# Interface edits to a nanobody designed against a Tumebacillus YCII-related protein

The starting design was a 118-residue nanobody (VHH), modelled against a YCII-related domain-containing protein from Tumebacillus and resting on it mainly through CDR3. Every structure and binding outcome described here was computed rather than measured.

Target sequence: MSQQSAYLYLLSPSRPDLAETSTPEEQSIIGEHFAYLQQLLAEDKLVLAGRTMDFDPIGLCIFYADSPEQAQEIANNDPAVVKGVMTVTVRPYGIALLKGRD

Starting nanobody sequence: QVKLEESGGGLVQAGGSLRLSCAASGSTFGIYSMGWFRQAPGKEREFVADIRWRGGSTYYADSVKGRFTIYRDNYKNTVYLQMNSLKPEDTAVYYCNARSSHAWFNYWGQGTQVTVSS

The predicted pose of the binder on its target:
């Protein structure tokens, strides 16, 4: 059984209108970001990832890490964060309910 | 990447009707919604209508509610905008828009001109 704790990984665009006016370079970096999350999922660390679908989106991921320091490192290594397309905050998170998935 | 192609624009007299189509191709997995925005000369692009891919919920700007209907083909990645009771104020370039849960950017078509003469 895993002894890891869950963390909230909250992403915001570094500039307004990113969703509407993104450049080809920003879009490429967002593609790297998605691949990074797919890797976390493959490593069984990612519980869910998504974003709000209104016109002022924020991204949200729930993931497991061994420590608050590791959680922050995982978030800071996101290509979107490294390359400045998005900013991130990380908070400890208690999973109270989770729908089963097949 | 998602590619969007609009069609169906044109010139129509006030009170008339047009149907716009937008076909999505490419990596369409993860599409959350498709819809329409419009832009008249010298004005900002404004929302017109949207349809959610799952569940089919529709949303409309107040200025078109009751006159325009958005719907999709269940077997294709295509949305339609049926525009009835057209007014000169509806004259604009209409842009297809797609939003995906897999991308933080919206996809846009090239636009199709709708001109409503009085």
């Amino acid at each position: 059984m895993s002894q890891q704790s869950a963390y909230l990984y909250l992403l915001s665009p570094s500039r307004p209108d990113l969703a509407e006016t993104s450049t080809p370079e920003e879009q490429s970096i967002i593609g790297e970001h998605f691949a990074y999350l797919q890797q976390l999922l493959a490593e069984d660390k990612l519980v869910l990832a998504g974003r709000t679908m209104d016109f002022d989106p924020i991204g949200l991921c729930i993931f497991y890490a061994d420590s608050p320091e590791q959680a922050q490192e995982i978030a800071n290594n996101d290509p979107a964060v490294v390359k400045g397309v998005m900013t991130v905050t990380v908070r400890p998170y208690g999973i109270a309910l989770l729908k089963g998935r097949d | 990447q998602v590619k969007l192609e609009e069609s169906g624009g044109g010139l129509v007299q006030a009170g008339g009707s047009l149907r716009l189509s937008c076909a999505a191709s490419g990596s369409t997995f993860g599409i959350y919604s498709m819809g329409w925005f419009r832009q008249a000369p010298g004005k900002e692009r404004e929302f017109v209508a949207d349809i959610r891919w799952r569940g089919g919920s529709t949303y409309y700007a107040d200025s078109v509610k009751g006159r325009f209907t958005i719907y999709r083909d269940n077997y294709k990645n295509t949305v339609y905008l049926q525009m009835n009771s057209l007014k000169p104020e509806d004259t604009a370039v209409y842009y297809c828009n797609a939003r995906s849960s897999h991308a933080w950017f919206n996809y846009w078509g090239q636009g199709t001109q709708v001109t409503v003469s009085s």

Residues are numbered sequentially along each chain, not by an antibody scheme. Nanobody W104 sat in a largely nonpolar pocket formed by target L11, P13, I30, R51, P57, I58, G59 and M86. Beside it, F105 lay against target A19, Q27 and I30, while H102 met target F34. The backbones of nanobody S100 and A103 hydrogen-bonded to R51, on a target strand, and nanobody N106 bonded to the helix residues A19 and E20. Target M53 was engaged by both R99 of CDR3 and Y32 of CDR1.

Each variant was made from the best design so far, called the incumbent, and compared with it. All edits were to the nanobody.

## S101I

S101I left predicted affinity about the same, and the starting design remained the incumbent. The serine in CDR3 had only grazed target M53, whereas isoleucine rested against it. A nonpolar side chain is a reasonable partner for methionine, but this added contact brought no evident benefit.

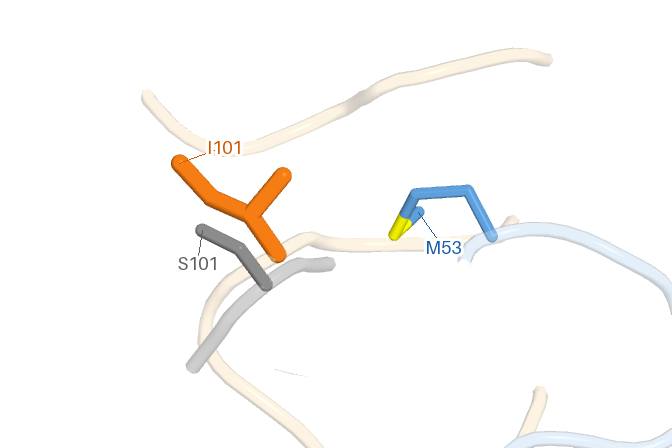
S101I is shown beside target M53, with the old side chain in gray, the new one in orange and the target in blue. Here and below, any dashes link polar atoms that lie close in one sampled model; the discussion ignores those that don't recur across predictions.

## Y32M

With Y32M in CDR1, computed binding went down. Tyrosine had lain against target M53, and the methionine variant could not be placed on the target with confidence. Aromatic rings often pair well with methionine, so a flexible chain may have been a poor substitute for the broad ring face.

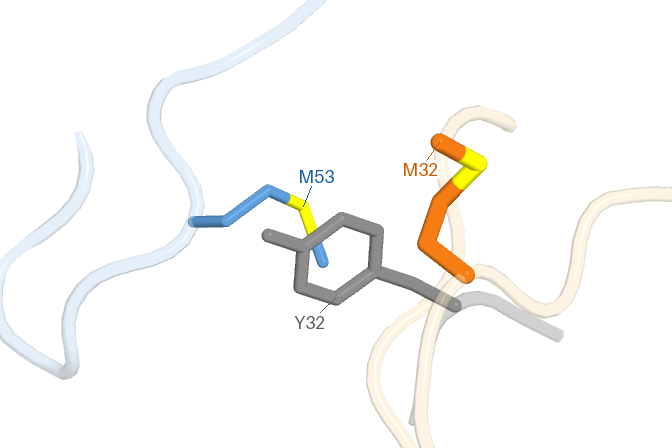
Y32M is shown next to target M53.

## R99F

R99F came out behind in the prediction. The arginine in CDR3 had hydrogen-bonded to the backbone of target M53, a bond that a phenylalanine side chain cannot make. Its loss was a plausible cause, although the variant gave no reliable arrangement in which to inspect the new ring.

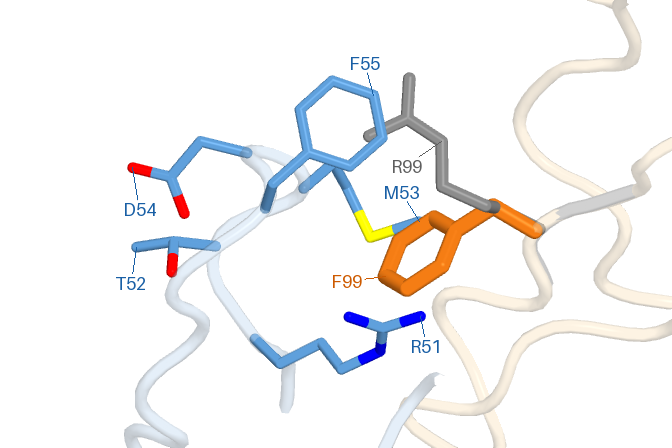
The R99F variant is laid onto the earlier design's pose, with target R51, T52, M53, D54 and F55.

## Y32H

Predicted affinity was lower for Y32H, and the position of the nanobody became uncertain. Histidine kept an aromatic ring where tyrosine had met target M53, but a smaller and more polar one. Together with Y32M, this suggested that the contact called for a large aromatic surface.

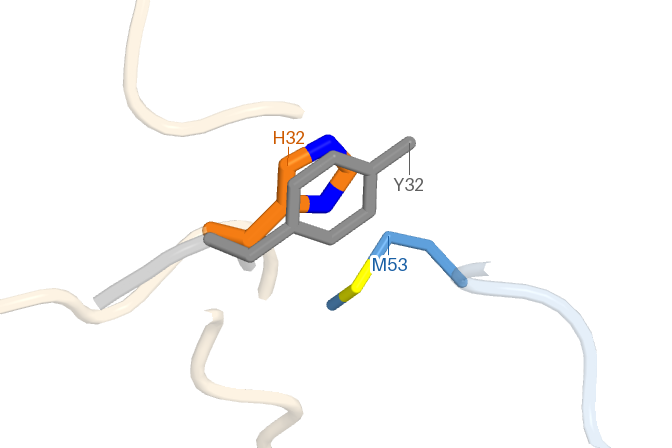
The close-up shows Y32H and target M53.

## S100D

Computed binding fell with S100D. The serine had bonded to target R51 through its backbone, and the aspartate variant had no dependable placement. A negative charge near arginine might seem attractive, but the original bond did not involve the side chain. One possibility was that small, neutral serine better suited the loop shape presenting that backbone.

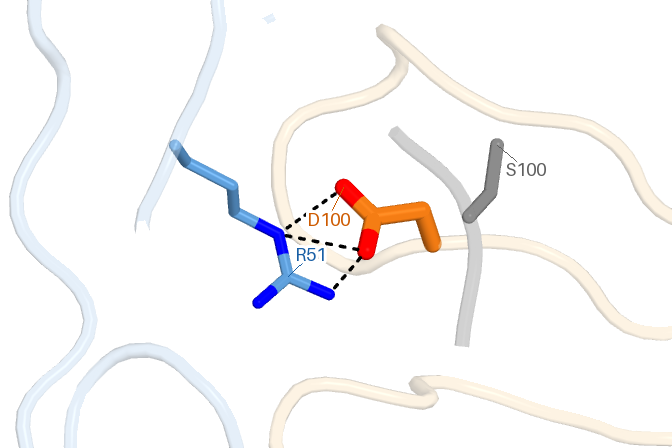
S100D is drawn with target R51.

## Y32R and N106R

The variant combining Y32R and N106R came out behind the incumbent in the prediction. It gave up the ring against target M53 and replaced an asparagine that had bonded to the target at E20 and, backbone to backbone, at A19. Arginine could in principle pair with E20, but the complex was too uncertain to show this. Neither edit could be assigned the loss.

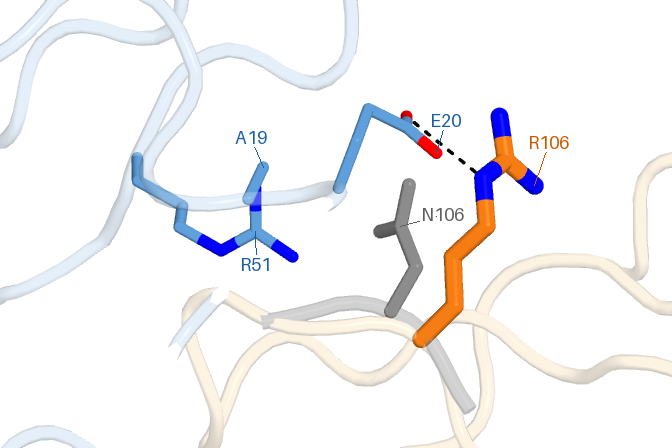
N106R, one edit of the pair, is shown with target A19, E20 and R51.

## S101P

S101P raised predicted affinity, and this variant became the incumbent. Proline settled against target M53, which serine had scarcely reached. Since isoleucine had also made that contact without a gain, nonpolar contact alone was an unlikely explanation. Proline also restricts the backbone, and it may have held CDR3 in a shape suited to the neighboring bonds with target R51.

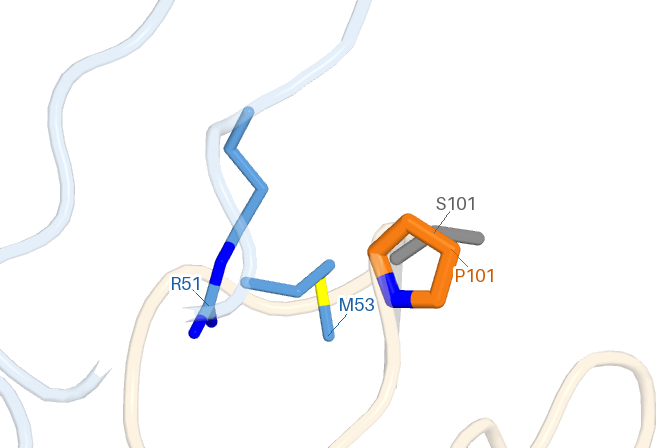
S101P appears alongside target R51 and M53.

## P101S and F105L

With P101S and F105L together, computed binding went down, and the incumbent kept P101 and F105. The proline had contacted target M53, and the phenylalanine had lain against Q27 and I30 on a target helix. No trustworthy pose emerged for the variant. Undoing the proline could by itself account for a decline, so any further cost of the smaller leucine remained uncertain.

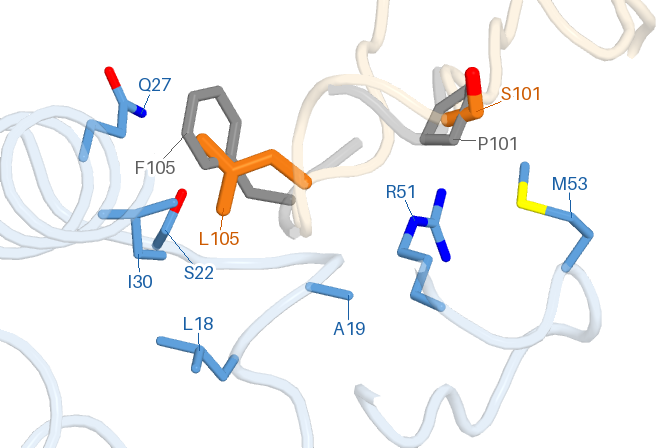
P101S and F105L are shown among target L18, A19, S22, Q27, I30, R51 and M53.

## Y32W

Y32W came out level in the prediction and was not carried forward. Tryptophan leaned on target M53, as tyrosine had. This fitted the inference that position 32 suited a large aromatic side chain, with no apparent advantage in going beyond the size of tyrosine.

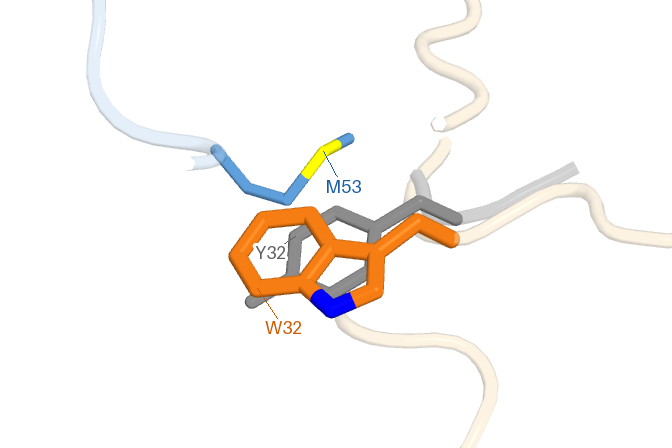
Y32W is drawn beside target M53.

## N106W

Computed binding went up with N106W, which joined P101 in the incumbent. Tryptophan preserved the backbone hydrogen bond and the contact with target A19. It gave up the asparagine's hydrogen bond to target E20 and instead lay against both E20 and F55. Elsewhere, R45 of the nanobody framework gained a salt bridge with E20. The broad indole probably helped by covering more target surface while the glutamate found another polar partner.

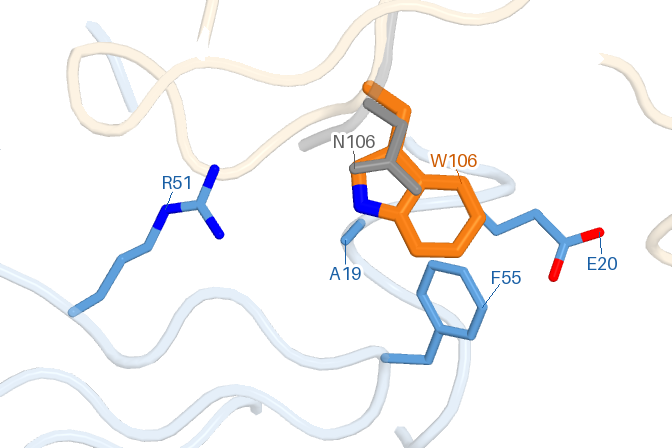
N106W is shown with target A19, E20, R51 and F55.

## H102L

Predicted affinity was essentially unchanged by H102L, so the incumbent stood. In that design histidine made only glancing contact with F34 on a target helix, and leucine did the same. With so little surface shared, the move to a nonpolar side chain may have had little chance to matter.

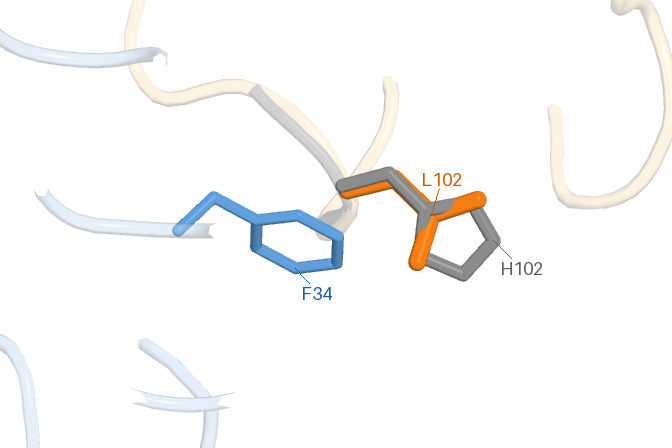
The close-up shows H102L and target F34.

## H102L and W104F

The pairing of H102L with W104F came out ahead in the prediction, and both edits were carried forward. Phenylalanine kept the tryptophan's contacts with target P13, I30, R51, P57, I58 and M86. It lost G59 but reached L18 and A19 on the helical side of the pocket, and its backbone gained a hydrogen bond to R51. Nanobody L102 now rested against target F34.

The smaller ring may have let the loop seat more favorably. Because H102L alone had been neutral, W104F appeared to drive the gain, although it was never tested without the leucine and the two may have cooperated.

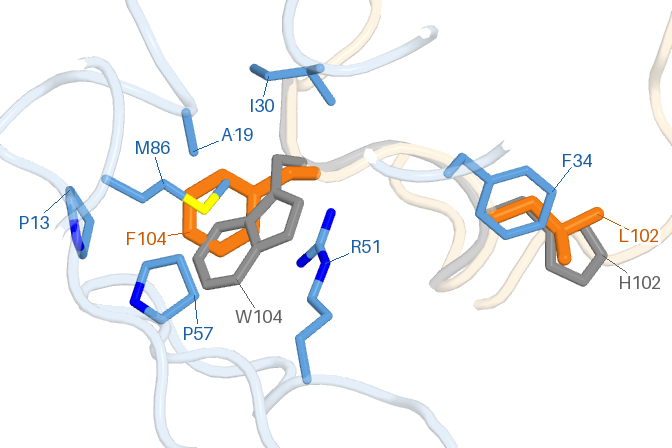
H102L and W104F are shown among target P13, A19, I30, F34, R51, P57 and M86.

## F104Y and F105I

Predicted affinity was far lower with F104Y and F105I. Tyrosine added a hydrogen bond to the backbone of target P57 and kept the backbone bond to R51, but lost contact with P13, I30 and I58. Isoleucine retained target Q27 and lost I30. A hydroxyl in a mostly nonpolar pocket and a shorter side chain at the helix could each have spoiled the fit, and the variant did not separate them.

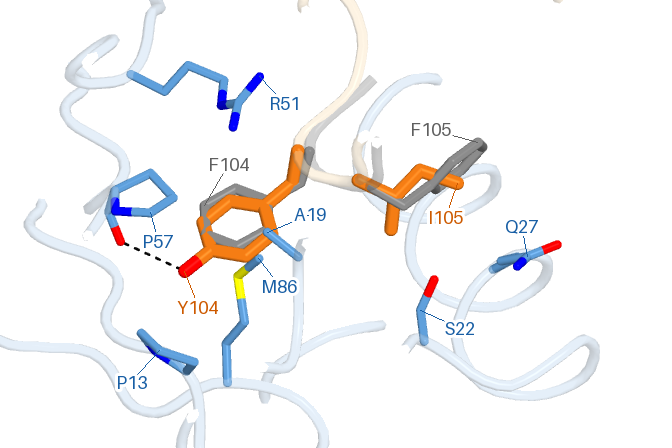
F104Y and F105I are drawn with target P13, A19, S22, Q27, R51, P57 and M86.

## W106Y

W106Y sent computed binding sharply down. Tyrosine kept the tryptophan's contacts with target A19, E20 and F55, and even added hydrogen bonds to the backbone of D54 and F55. Elsewhere, nanobody F105 gained contact with target A19, but F104 lost both that residue and its backbone bond to R51, and framework F47 parted from target F55. These shifts suggested that tryptophan supported the seating of the wider interface in a way the new hydrogen bonds could not replace.

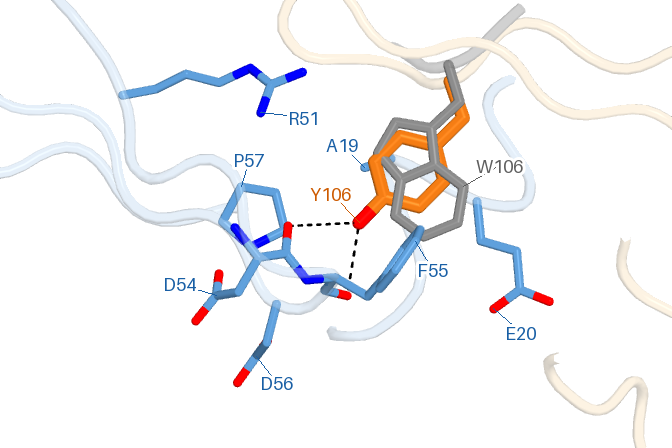
W106Y appears with target A19, E20, R51, D54, F55, D56 and P57.

## R99W

R99W fell far behind in the prediction. In the incumbent, arginine both bonded to the backbone of target M53 and lay against F55, whereas the tryptophan variant could not be positioned reliably. As with R99F, a rigid aromatic group seemed unable to stand in for a long, flexible side chain with a charged, hydrogen-bonding tip.

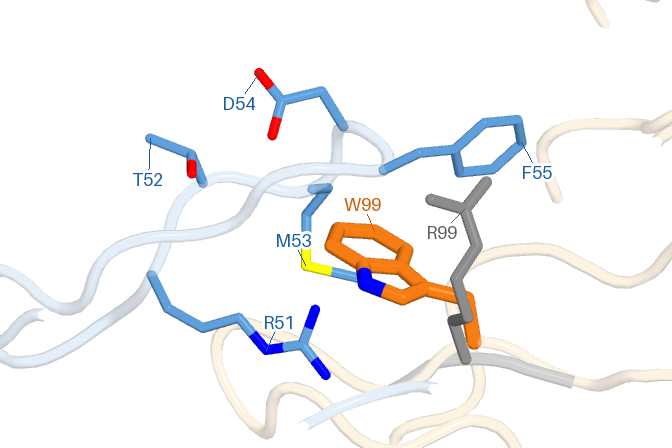
The R99W variant is superimposed on the earlier design's pose, with target R51, T52, M53, D54 and F55.

## R99I

For R99I, predicted affinity was much lower. Isoleucine merely brushed target R51 and M53, making neither the arginine's hydrogen bond nor its contact with F55. Framework F47 also lost target F55, and nanobody F104 exchanged target L18 and A19 for G59. The short, branched side chain apparently lacked the reach and polarity needed here, with effects extending into the pocket.

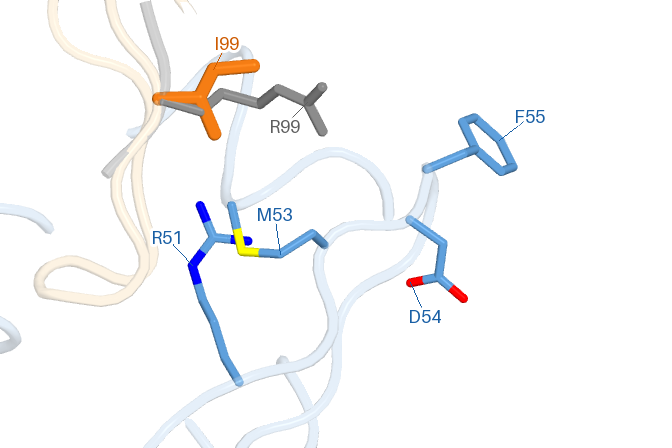
R99I is shown near target R51, M53, D54 and F55.

## F105T

Computed binding dropped steeply with F105T. Phenylalanine had spanned target Q27 and I30, about a helical turn apart, while threonine contacted only S22 in a target loop. This single edit gave the clearest evidence on position 105, where a small polar side chain was probably unable to cover the helix face.

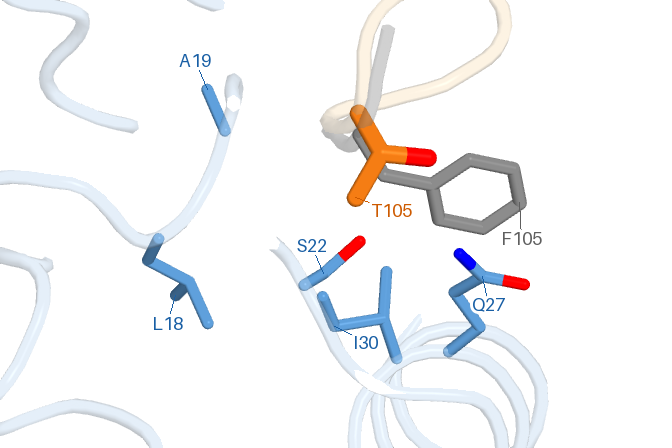
F105T is drawn with target L18, A19, S22, Q27 and I30.

## S100L and F105Y

Together, S100L and F105Y came out far behind in the prediction. Leucine kept the backbone bond to target R51, and tyrosine retained target Q27 and I30 while adding A19 and S22. Nanobody F104, however, lost target P13, L18 and A19 and gained G59. Extra bulk at either edited position may have displaced F104 within the pocket, but neither edit was tested alone.

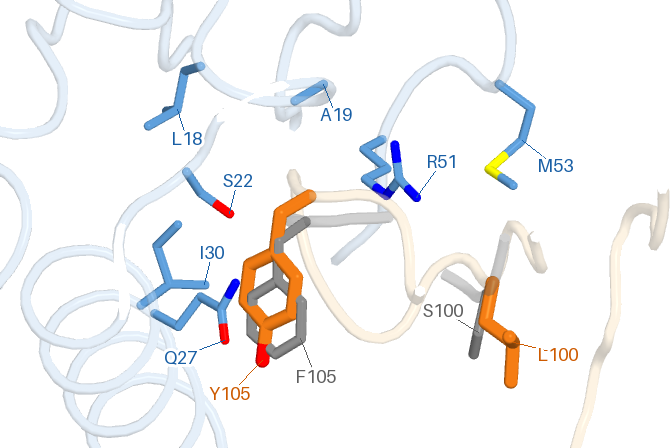
S100L and F105Y are shown among target L18, A19, S22, Q27, I30, R51 and M53.

## The design with S101P, H102L, W104F and N106W

The best design overall carried S101P, H102L, W104F and N106W. Its predicted affinity was far higher than that of the starting design, and its interface was modelled with moderate confidence.

Final nanobody sequence: QVKLEESGGGLVQAGGSLRLSCAASGSTFGIYSMGWFRQAPGKEREFVADIRWRGGSTYYADSVKGRFTIYRDNYKNTVYLQMNSLKPEDTAVYYCNARSPLAFFWYWGQGTQVTVSS

CDR3 still supplied most of the interface, with support from the framework. Nanobody F37 and F47 lay against target F55, and R45 formed a salt bridge with target E20. Nanobody W108 also rested on E20 and hydrogen-bonded to its backbone.

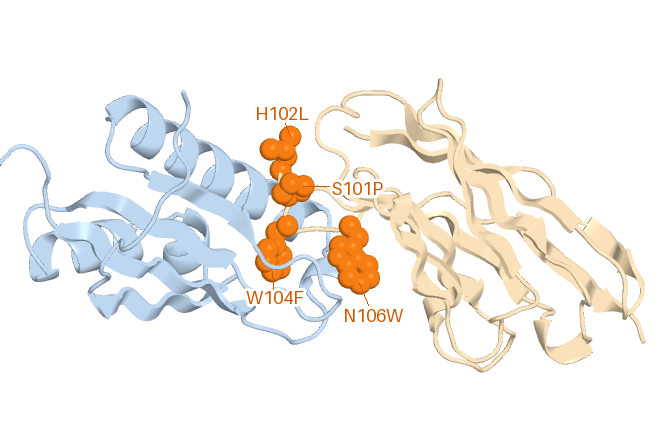
The whole final complex is shown with the target in pale blue, the nanobody in pale orange and the side chains that differ from the start as orange spheres.

## What the predictions favored at this target

The predictions favored an aromatic stretch at nanobody positions 104 to 106. This meant phenylalanine at 104 for the nonpolar pocket, phenylalanine at 105 against target Q27 and I30, and tryptophan at 106 across target A19, E20 and F55. They also favored arginine at 99 to reach the backbone of target M53, and a loop offering backbone hydrogen bonds from positions 100, 103 and 104 to target R51. Within that loop, serine at 100 and proline at 101 fared best, while leucine at 102 was accepted without helping on its own. Position 32 suited a large aromatic residue, tyrosine or tryptophan, against target M53.

The predictions argued against aromatic or branched nonpolar replacements at 99, methionine or histidine at 32, aspartate at 100, threonine at 105 and tyrosine in place of tryptophan at 106. Tyrosine at 104 or 105, aliphatic residues at 100 or 105, and arginine at 32 or 106 were disfavored only in paired edits, so the evidence against them was less direct. New contacts at an edited position did not ensure higher predicted affinity, and variants that added them while F104 lost part of its hold on the pocket came out far behind.